The site on this glutaredoxin family protein from Alicyclobacillus poses a mixed chemical problem. Lysines and exposed backbone at the end of a helix lie beside valine, isoleucine and tyrosine side chains, so a binder has to accommodate charge, hydrogen bonding and nonpolar surface within a small area. All structures and binding changes here are computational predictions, not observations.

The target sequence: MSSNPRVVVYSSPTCSDCNAGKKFLTEHNIDYVDHDVSQQSEADALKKLTGKSIVPTFVINDKILYGFAASREEIEGLLLKSRS

The starting antibody Fv: VH: QVQLVQSGAEVKKPGASVKVSCKASGYTFTDYHIHWVRQAPGQGLEWMGTIYPRSGHINYAQKFQGRVSMTRDTSTSTVYMELSSLRYEDTAVYYCAREEITDYLYDSPEIYDYFEYWGQGTLVTVSS VL: QSVLTQPASVSGSPGQSITISCTGTSSDVGSIKFVSWYQQHPGKAPKLMIYEVSKRPSGVSSRFSGSKSGNTASLTISGLQAEDEADYYCFSDANIEPGVFGGGTKLTVL

Backbone model:
């Protein structure tokens, strides 16, 4: 049981679902690393990691999740359940 | 030239398992998802699942969850699909197909798949 | 429920145009955003004809075109030829599952 899961987000500044996801993380005081895929090297890294070009992509410990709204329940389970 | 070459036809009894292989060539194997699609005689195409060969990450259609296993061997550029607890209705042609990658960034949670390159198909017949 | 609905069959005469529809439902997550279309002749693997709604891969005749309006995608074949007689499938991953094929449409050229 980890009290501080590692959270990485691949996102774009113009992506509303990305911004909603990052706002969720910030409001719950969850530290995360943001990779801005408007930078080509970050977009290339996302493709290599996942074989997809989807934002937002969340990497929580070892788990890859696509989309904040689409994955919200699972993200909440991974990040909030261990904190209560 | 991209090629996907599948293993030969199989005849199995109900309750058995079958493992179909798909050997890729002509591209960087680890960069592209491989999908499995089957077609029962006289029926339509049915998506079964996908594997990303770099990581081994899988995603299975809910219908097949618990009976299907997809694996890969990066040293031979080969993916495998194993279907267990075979039933008569599993008689079908099984195809592997390569998912194409676009350079466009999608800012939607939707996943965009399409398949330009297909294996030749493997007939699996389940009979007693 | 979240099934891509295609007509079971369509027919046309040589030289005519025909359209094959593919309709998802908005009630399930609903809107088709991108679609691809596949042609399949008997005993053969499917062949990609259209991707991302309206794009043609290299080597596919411009007689094949794709479009979308609302939750219905359409494949149109103009200048119908005997070799166009085949089964046609749409495919979409409109967040229903990681992908689903339509039920297929048999095109007969009379």
């Amino acid at each position: 049981m980890s009290s501080n899961p590692r959270v990485v987000v691949y996102s774009s500044p113009t992506c509303s679902d990305c911004n909603a996801g990052k706002k969720f993380l910030t409001e719950h005081n969850i530290d995360y690393v943001d990779h801005d895929v408007s930078q080509q090297s970050e977009a290339d890294a996302l493709k290599k990691l996942t074989g997809k070009s989807i934002v937002p992509t969340f990497v929580i410990n070892d788990k890859i999740l696509y989309g904040f709204a689409a994955s919200r329940e699972e993200i909440e389970g991974l990040l909030l359940k261990s904190r209560s | 030239q991209v090629q996907l070459v599948q293993s030969g036809a199989e005849v199995k009894k109900p309750g058995a398992s079958v493992k179909v292989s798909c050997k890729a060539s002509g591209y960087t194997f680890t960069d592209y998802h491989i999908h499995w699609v089957r077609q029962a005689p006289g029926q339509g195409l049915e998506w079964m699942g996908t594997i990303y060969p770099r990581s081994g990450h899988i995603n299975y259609a809910q219908k097949f969850q618990g009976r299907v296993s997809m694996t890969r061997d990066t040293s031979t550029s080969t993916v495998y699909m194993e279907l267990s607890s075979l039933r008569y209705e599993d008689t079908a042609v099984y195809y592997c197909a390569r998912e194409e990658i676009t350079d466009y960034l999608y800012d939607s949670p939707e996943i965009y798949d399409y398949f330009e390159y297909w294996g030749q198909g493997t007939l699996v017949t389940v009979s007693s | 429920q979240s099934v891509l609905t295609q007509p079971a069959s369509v027919s046309g005469s040589p030289g005519q145009s025909i359209t094959i529809s593919c309709t998802g439902t908005s009630s399930d997550v609903g809107s088709i955003k991108f679609v691809s279309w596949y042609q399949q002749h008997p005993g053969k693997a499917p062949k990609l004809m259209i991707y991302e709604v309206s794009k043609r891969p290299s080597g596919v005749s411009s007689r094949f075109s794709g479009s979308k309006s609302g939750n219905t995608a359409s494949l149109t074949i103009s200048g119908l030829q005997a070799e166009d007689e085949a089964d046609y499938y749409c495919f979409s991953d409109a967040n229903i599952e990681p992908g689903v094929f339509g039920g297929g449409t048999k095109l007969t050229v009379l």

Numbering is sequential along each chain. At the start, heavy-chain His33, Tyr52 and Arg54 meet the target's helix end and adjoining loop, from Lys47 to Lys52. The long CDR-H3 loop pairs acidic side chains with target Lys47 and Lys52 and runs alongside Ser53 to Val55. Each mutant is compared with the parent, meaning the best design so far.

Consider heavy-chain Y52T+Y106S. Relative to the parent, predicted affinity is sharply lowered. In the parent, Tyr52 hydrogen-bonds to the backbone of target Lys47, Lys48 and Gly51 and packs along Lys48 to Gly51, while Tyr106 pairs its backbone with that of target Ser53 and Val55. The mutant cannot be placed reliably on the target. Threonine probably lacks the reach of Tyr52, though the loss of either ring could contribute.

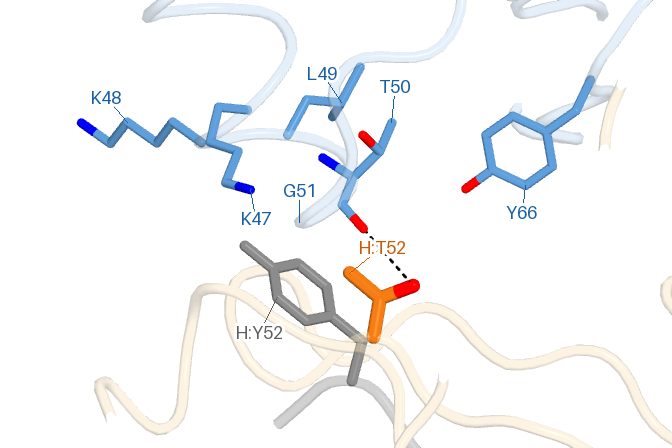
Heavy-chain Y52T near target Lys47 to Gly51 and Tyr66, with the old side chain in gray, the new one in orange and target residues in blue. Dashes in these pictures mark polar contacts in a single prediction; some don't hold up in repeat predictions, and the text doesn't count them.

With heavy-chain S55L+L105I, predicted affinity rises, and this mutant becomes the parent. Ser55 has no lasting contact, whereas leucine grazes target Leu49 and Ile64. Ile105 sits against target Val37, Ser53 and Val55, as Leu105 does. Nearby, heavy-chain Ile101 picks up target Gly51 and Pro109 picks up Gly67, while Ile111 leaves Lys52 and Ile54. Added nonpolar contact or a resettled loop may explain the gain.

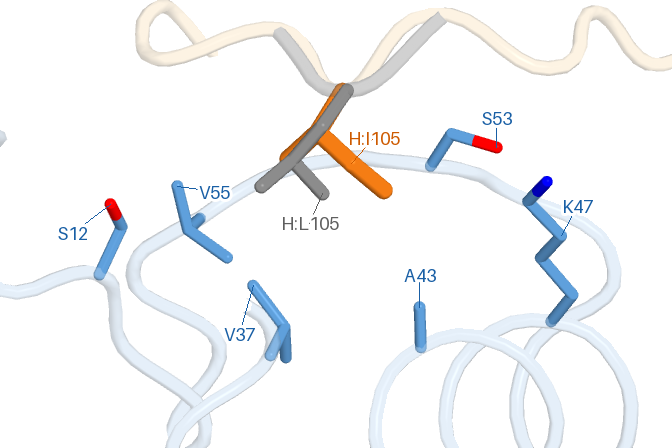
Heavy-chain L105I among target residues including Val37, Ser53 and Val55.

When heavy-chain D107F+S108Y is introduced, the modelled complex is tighter, and both mutations are carried forward. Asp107 touches only target Cys15, but phenylalanine covers Ser12, Thr14, Cys15 and Val55. Ser108 merely brushes target Ile54 and Val55, but tyrosine lies against Ile54, Tyr66, Gly67 and Ala70 and makes a backbone hydrogen bond with Val55. Heavy-chain Ile111 regains Ile54, and the contacts just acquired by Ile101 and Pro109 lapse. The rings likely bury uncharged surface that small polar side chains leave open.

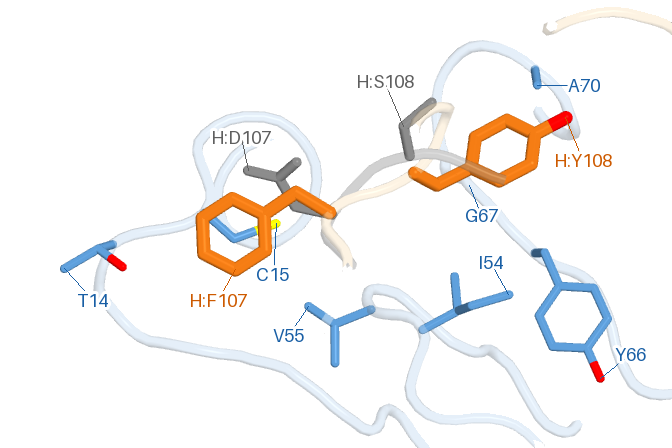
Heavy-chain D107F+S108Y with target Thr14, Cys15, Ile54, Val55, Tyr66, Gly67 and Ala70.

The sequence containing heavy-chain Y52D+F107S is predicted to bind far more loosely. No dependable bound arrangement emerges. The mutations remove both the tyrosine that caps the target's helix end and the ring over target Cys15 and Val55, and short polar side chains presumably fill neither space.

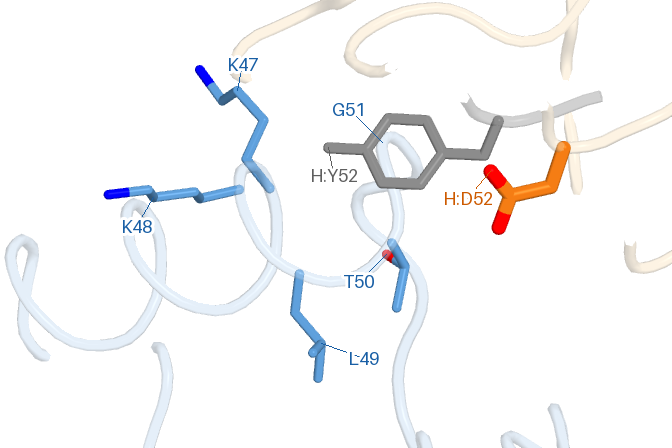
Heavy-chain Y52D beside target Lys47 to Gly51.

Computed affinity following heavy-chain L55F+I111P turns out lower. Phe55 rests on target Leu49 more fully than leucine does, but Pro111 gives up the isoleucine's contact with target Ile54. Proline also restricts the backbone and may distort CDR-H3, which could outweigh any benefit at position 55.

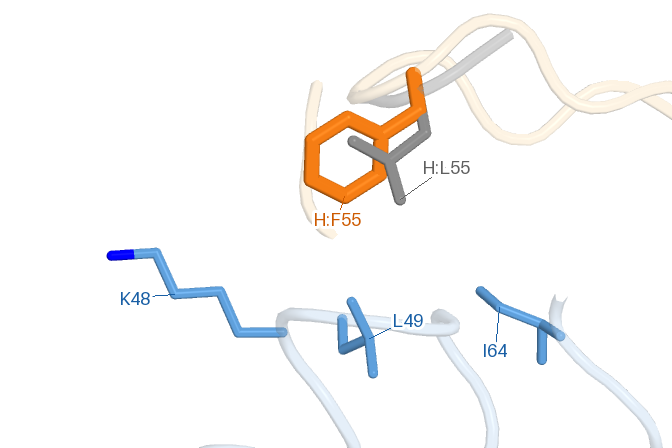
Heavy-chain L55F near target Lys48, Leu49 and Ile64.

Heavy-chain Y52N+F107G versus the parent: much weaker in the prediction. Again the binder finds no convincing placement. Asparagine can donate hydrogen bonds but is much shorter than Tyr52, and glycine offers no side chain to the patch that Phe107 covers. Since the same two positions change together, their effects remain entangled.

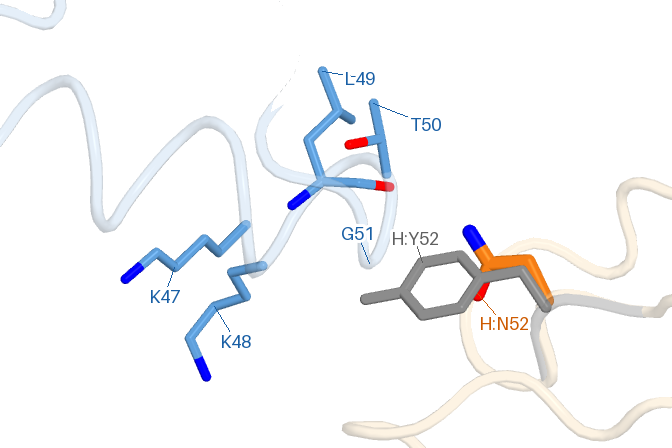
Heavy-chain Y52N, laid onto the parent's pose, beside target Lys47 to Gly51.

Consider heavy-chain I105L+Y108S, which restores two starting residues. Predicted affinity is lowered. Leu105 keeps target Val37 but trades Val55 for Ser53. Ser108 retains the backbone bond with Val55 and adds a hydrogen bond to target Asp17, yet abandons the packing on Ile54, Tyr66, Gly67 and Ala70. Heavy-chain Asp103 also loses its salt bridge with target Lys47, and Phe107 slips off Thr14. A new polar bond seems poor compensation for the surface a ring covers.

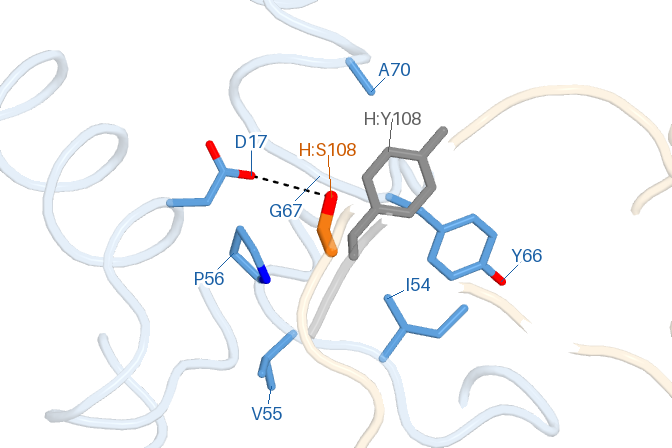
Heavy-chain Y108S with target residues including Asp17, Ile54, Val55, Tyr66, Gly67 and Ala70.

With heavy-chain H57K+I111Y+Y114W, expected affinity rises, making this the new parent. Tyr111 keeps the isoleucine's contact with target Ile54 and also reaches Lys52, whose long aliphatic stem suits an aromatic neighbor. Lys57 loses the histidine's contact with target Ile64, and position 114 has no persistent target contact as either residue. Tyr111 is the most visible explanation, although the other mutations could act indirectly.

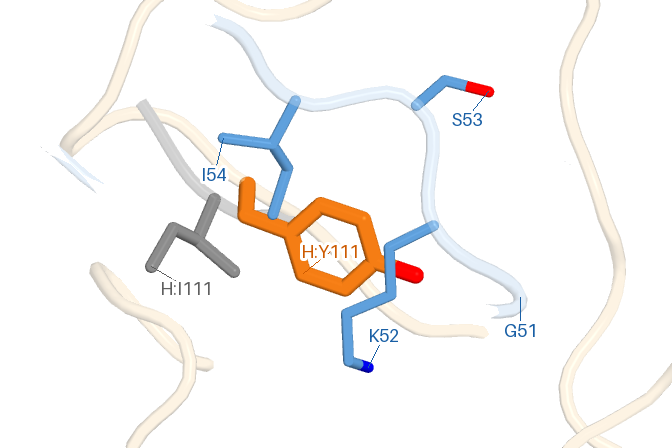
Heavy-chain I111Y beside target Gly51 to Ile54.

When heavy-chain R54D+Y104S is introduced, the modelled complex is far weaker. Arg54 sits close to the like charge of target Lys48, so an acid might seem a better partner. But arginine also packs on that lysine and hydrogen-bonds to its backbone, whereas Asp54 hardly reaches it. Heavy-chain Tyr52 loses its bond to target Lys47 as well. Position 104 only skims target Ser53 before and after, which suggests that the damage lies mainly at the helix end.

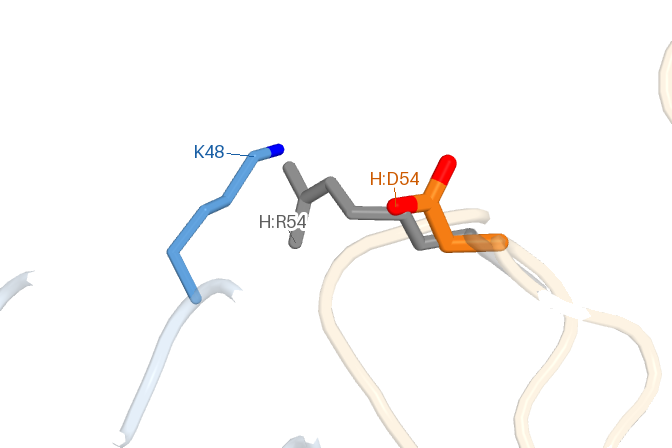
Heavy-chain R54D next to target Lys48.

The sequence containing heavy-chain H33D+Y52D binds much more loosely in the model. Asp33 exchanges the histidine's packing on target Gly51 and Lys52 for a salt bridge with Lys52. Asp52 keeps only a glancing contact with target Thr50, and heavy-chain Arg54 stops packing on Lys48, although Tyr106 gains Ile54. A carboxylate cannot donate hydrogen bonds to backbone carbonyls, and the added ion pair apparently cannot make up for what the tyrosine supplies.

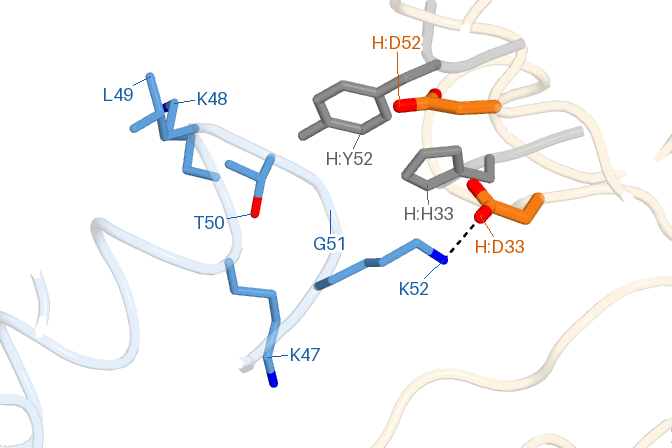
Heavy-chain H33D+Y52D along target Lys47 to Lys52.

Predicted affinity following heavy-chain H33E+R54Y with light-chain I96N turns out lower. Glu33 likewise swaps packing for a salt bridge with target Lys52. Tyr54 still lies on target Lys48 but lacks the arginine's backbone bond, and heavy-chain Tyr52 loses its bond to Gly51. Light-chain Ile96 packs on target Ile54 and Tyr66 in the parent, while asparagine holds neither. Any of these losses could account for the decline.

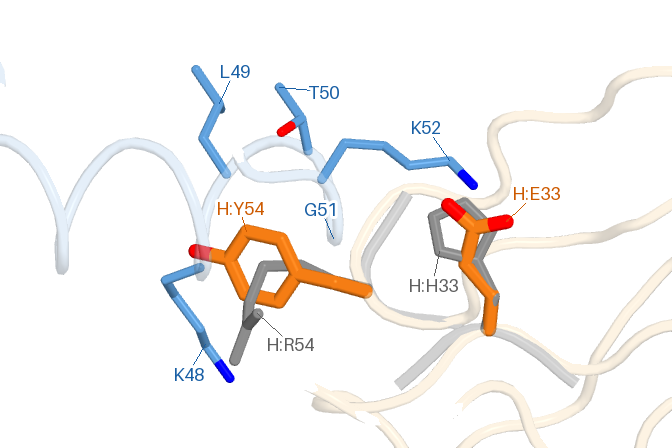
Heavy-chain H33E+R54Y along target Lys48 to Lys52.

Heavy-chain Y52D+F107Y versus the parent: far weaker, as computed. Tyr107 keeps most of the phenylalanine's packing and hydrogen-bonds to target Ser12 and Thr14. Heavy-chain Tyr106 gains contact with target Ile54, and Tyr111 bonds to Lys52. Asp52, however, disengages, and heavy-chain His33 and Arg54 lose their packing on target Gly51 and Lys48. With a ring still seated at 107, the loss of Tyr52 is the likelier cause.

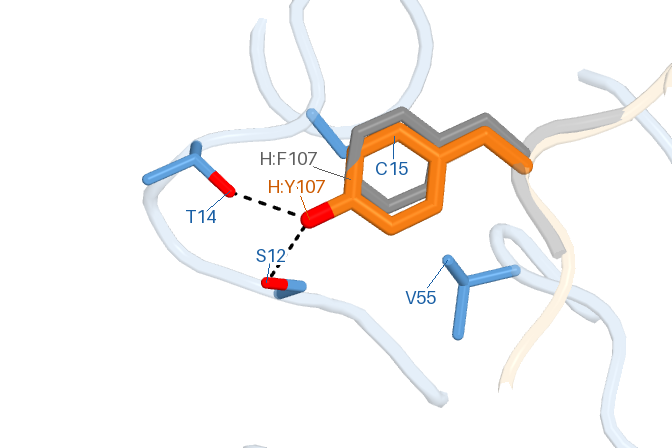
Heavy-chain F107Y with target Ser12, Thr14, Cys15 and Val55.

Consider heavy-chain T102G with light-chain F34Y. Predicted affinity is neither clearly raised nor lowered, and the parent stays. Thr102 lightly touches target Lys47 and Ser53, while Gly102 bonds to Lys47 through its backbone. Heavy-chain Asp103 loses its salt bridge with that lysine, so the changes may cancel. Light-chain position 34 makes no sustained target contact either way.

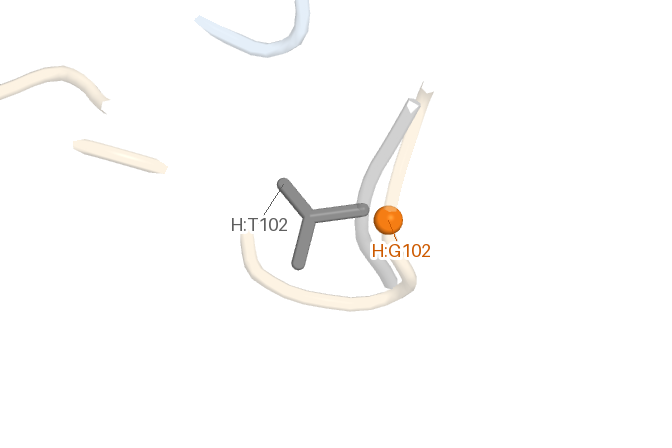
Heavy-chain T102G, with no target residue near enough to be drawn.

With heavy-chain Y52F+I101T, predicted affinity falls steeply. The binder adopts a different pose, in which Phe52 meets target Ile54 instead of the helix end, and Thr101 lacks the isoleucine's packing on target Lys47. Phenylalanine preserves the ring but has no hydroxyl, suggesting that the hydrogen bonds of Tyr52 help fix the binder's orientation. The mutation at 101 may share responsibility.

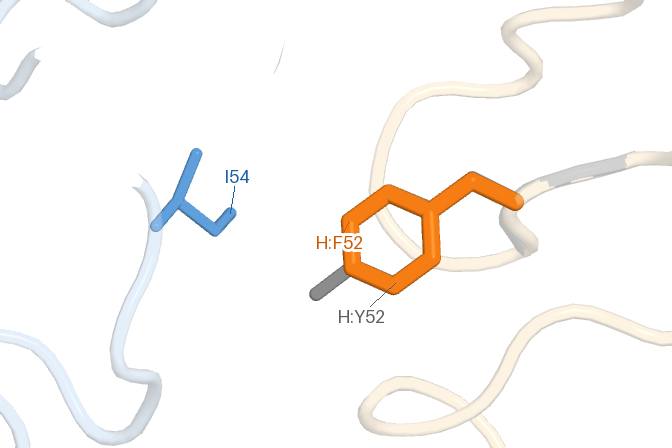
Heavy-chain Y52F and target Ile54, with the parent binder laid onto the new pose.

When heavy-chain T102S+Y104K is introduced, the modelled complex is tighter, and the mutant replaces the parent. Ser102 makes a backbone hydrogen bond to target Ser53, which threonine only brushes. Lys104 stays at the fringe of Ser53, like the tyrosine before it. Meanwhile target Lys47 loses both its bond to heavy-chain Tyr52 and its salt bridge with Asp103. The contacts do not clearly explain the gain.

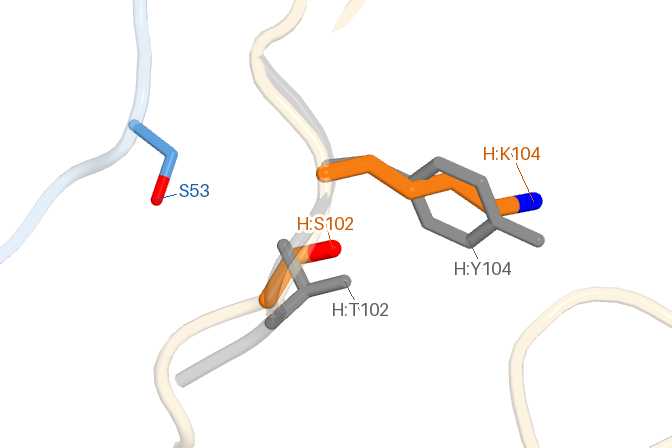
Heavy-chain T102S+Y104K beside target Ser53.

The sequence containing heavy-chain E99L+Y108T is expected to bind far more loosely. No trustworthy complex is obtained. Leucine cannot reproduce the salt bridge between Glu99 and target Lys52, and threonine is probably too small to span the surface from Ile54 to Ala70 that Tyr108 covers. Either loss could matter.

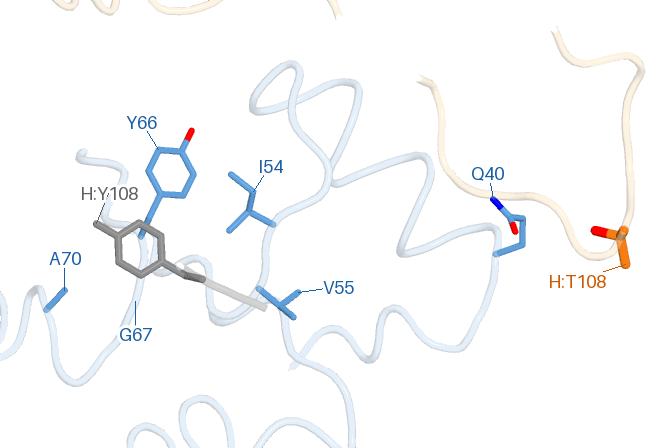
Heavy-chain Y108T, laid onto the parent's pose, near target residues including Ile54, Val55, Tyr66, Gly67 and Ala70.

The best design overall carries heavy-chain S55L+H57K+T102S+Y104K+L105I+D107F+S108Y+I111Y+Y114W and the original light chain. It is predicted to bind far better than the start, with a confidently modelled interface.

Its sequence: VH: QVQLVQSGAEVKKPGASVKVSCKASGYTFTDYHIHWVRQAPGQGLEWMGTIYPRLGKINYAQKFQGRVSMTRDTSTSTVYMELSSLRYEDTAVYYCAREEISDKIYFYPEYYDWFEYWGQGTLVTVSS VL: QSVLTQPASVSGSPGQSITISCTGTSSDVGSIKFVSWYQQHPGKAPKLMIYEVSKRPSGVSSRFSGSKSGNTASLTISGLQAEDEADYYCFSDANIEPGVFGGGTKLTVL

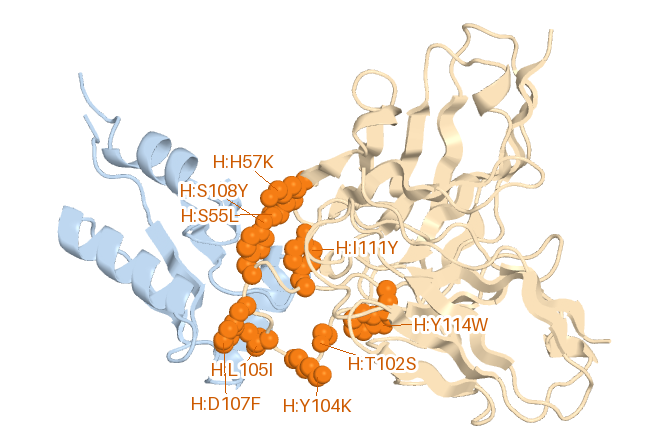
The whole final complex, with the target in pale blue, the binder in pale orange and side chains that differ from the start as orange spheres.

At the target's helix end, the predictions favor long side chains that both pack and hydrogen-bond to backbone. Heavy-chain Tyr52 does this along Lys48 to Gly51, and every mutant that replaces it fares far worse, though it never changes alone. Heavy-chain His33 and Arg54 flank it, and Glu99 and Asp113 supply acidic partners for target Lys52. The salt bridge to target Lys47 appears dispensable.

Along the neighboring surface, the predictions favor a CDR-H3 backbone paired with target Ser53 and Val55, carrying bulky uncharged side chains. Heavy-chain Ile105 sits on Val37 and Val55, Phe107 over Ser12, Thr14 and Cys15, Tyr108 across Ile54, Tyr66, Gly67 and Ala70, and Tyr111 on Ile54. They disfavor mutants that shrink these rings, place proline at heavy-chain 111, or put acids at heavy-chain 33, 52 or 54, where a nearby lysine does not appear to repay the lost packing and backbone hydrogen bonds.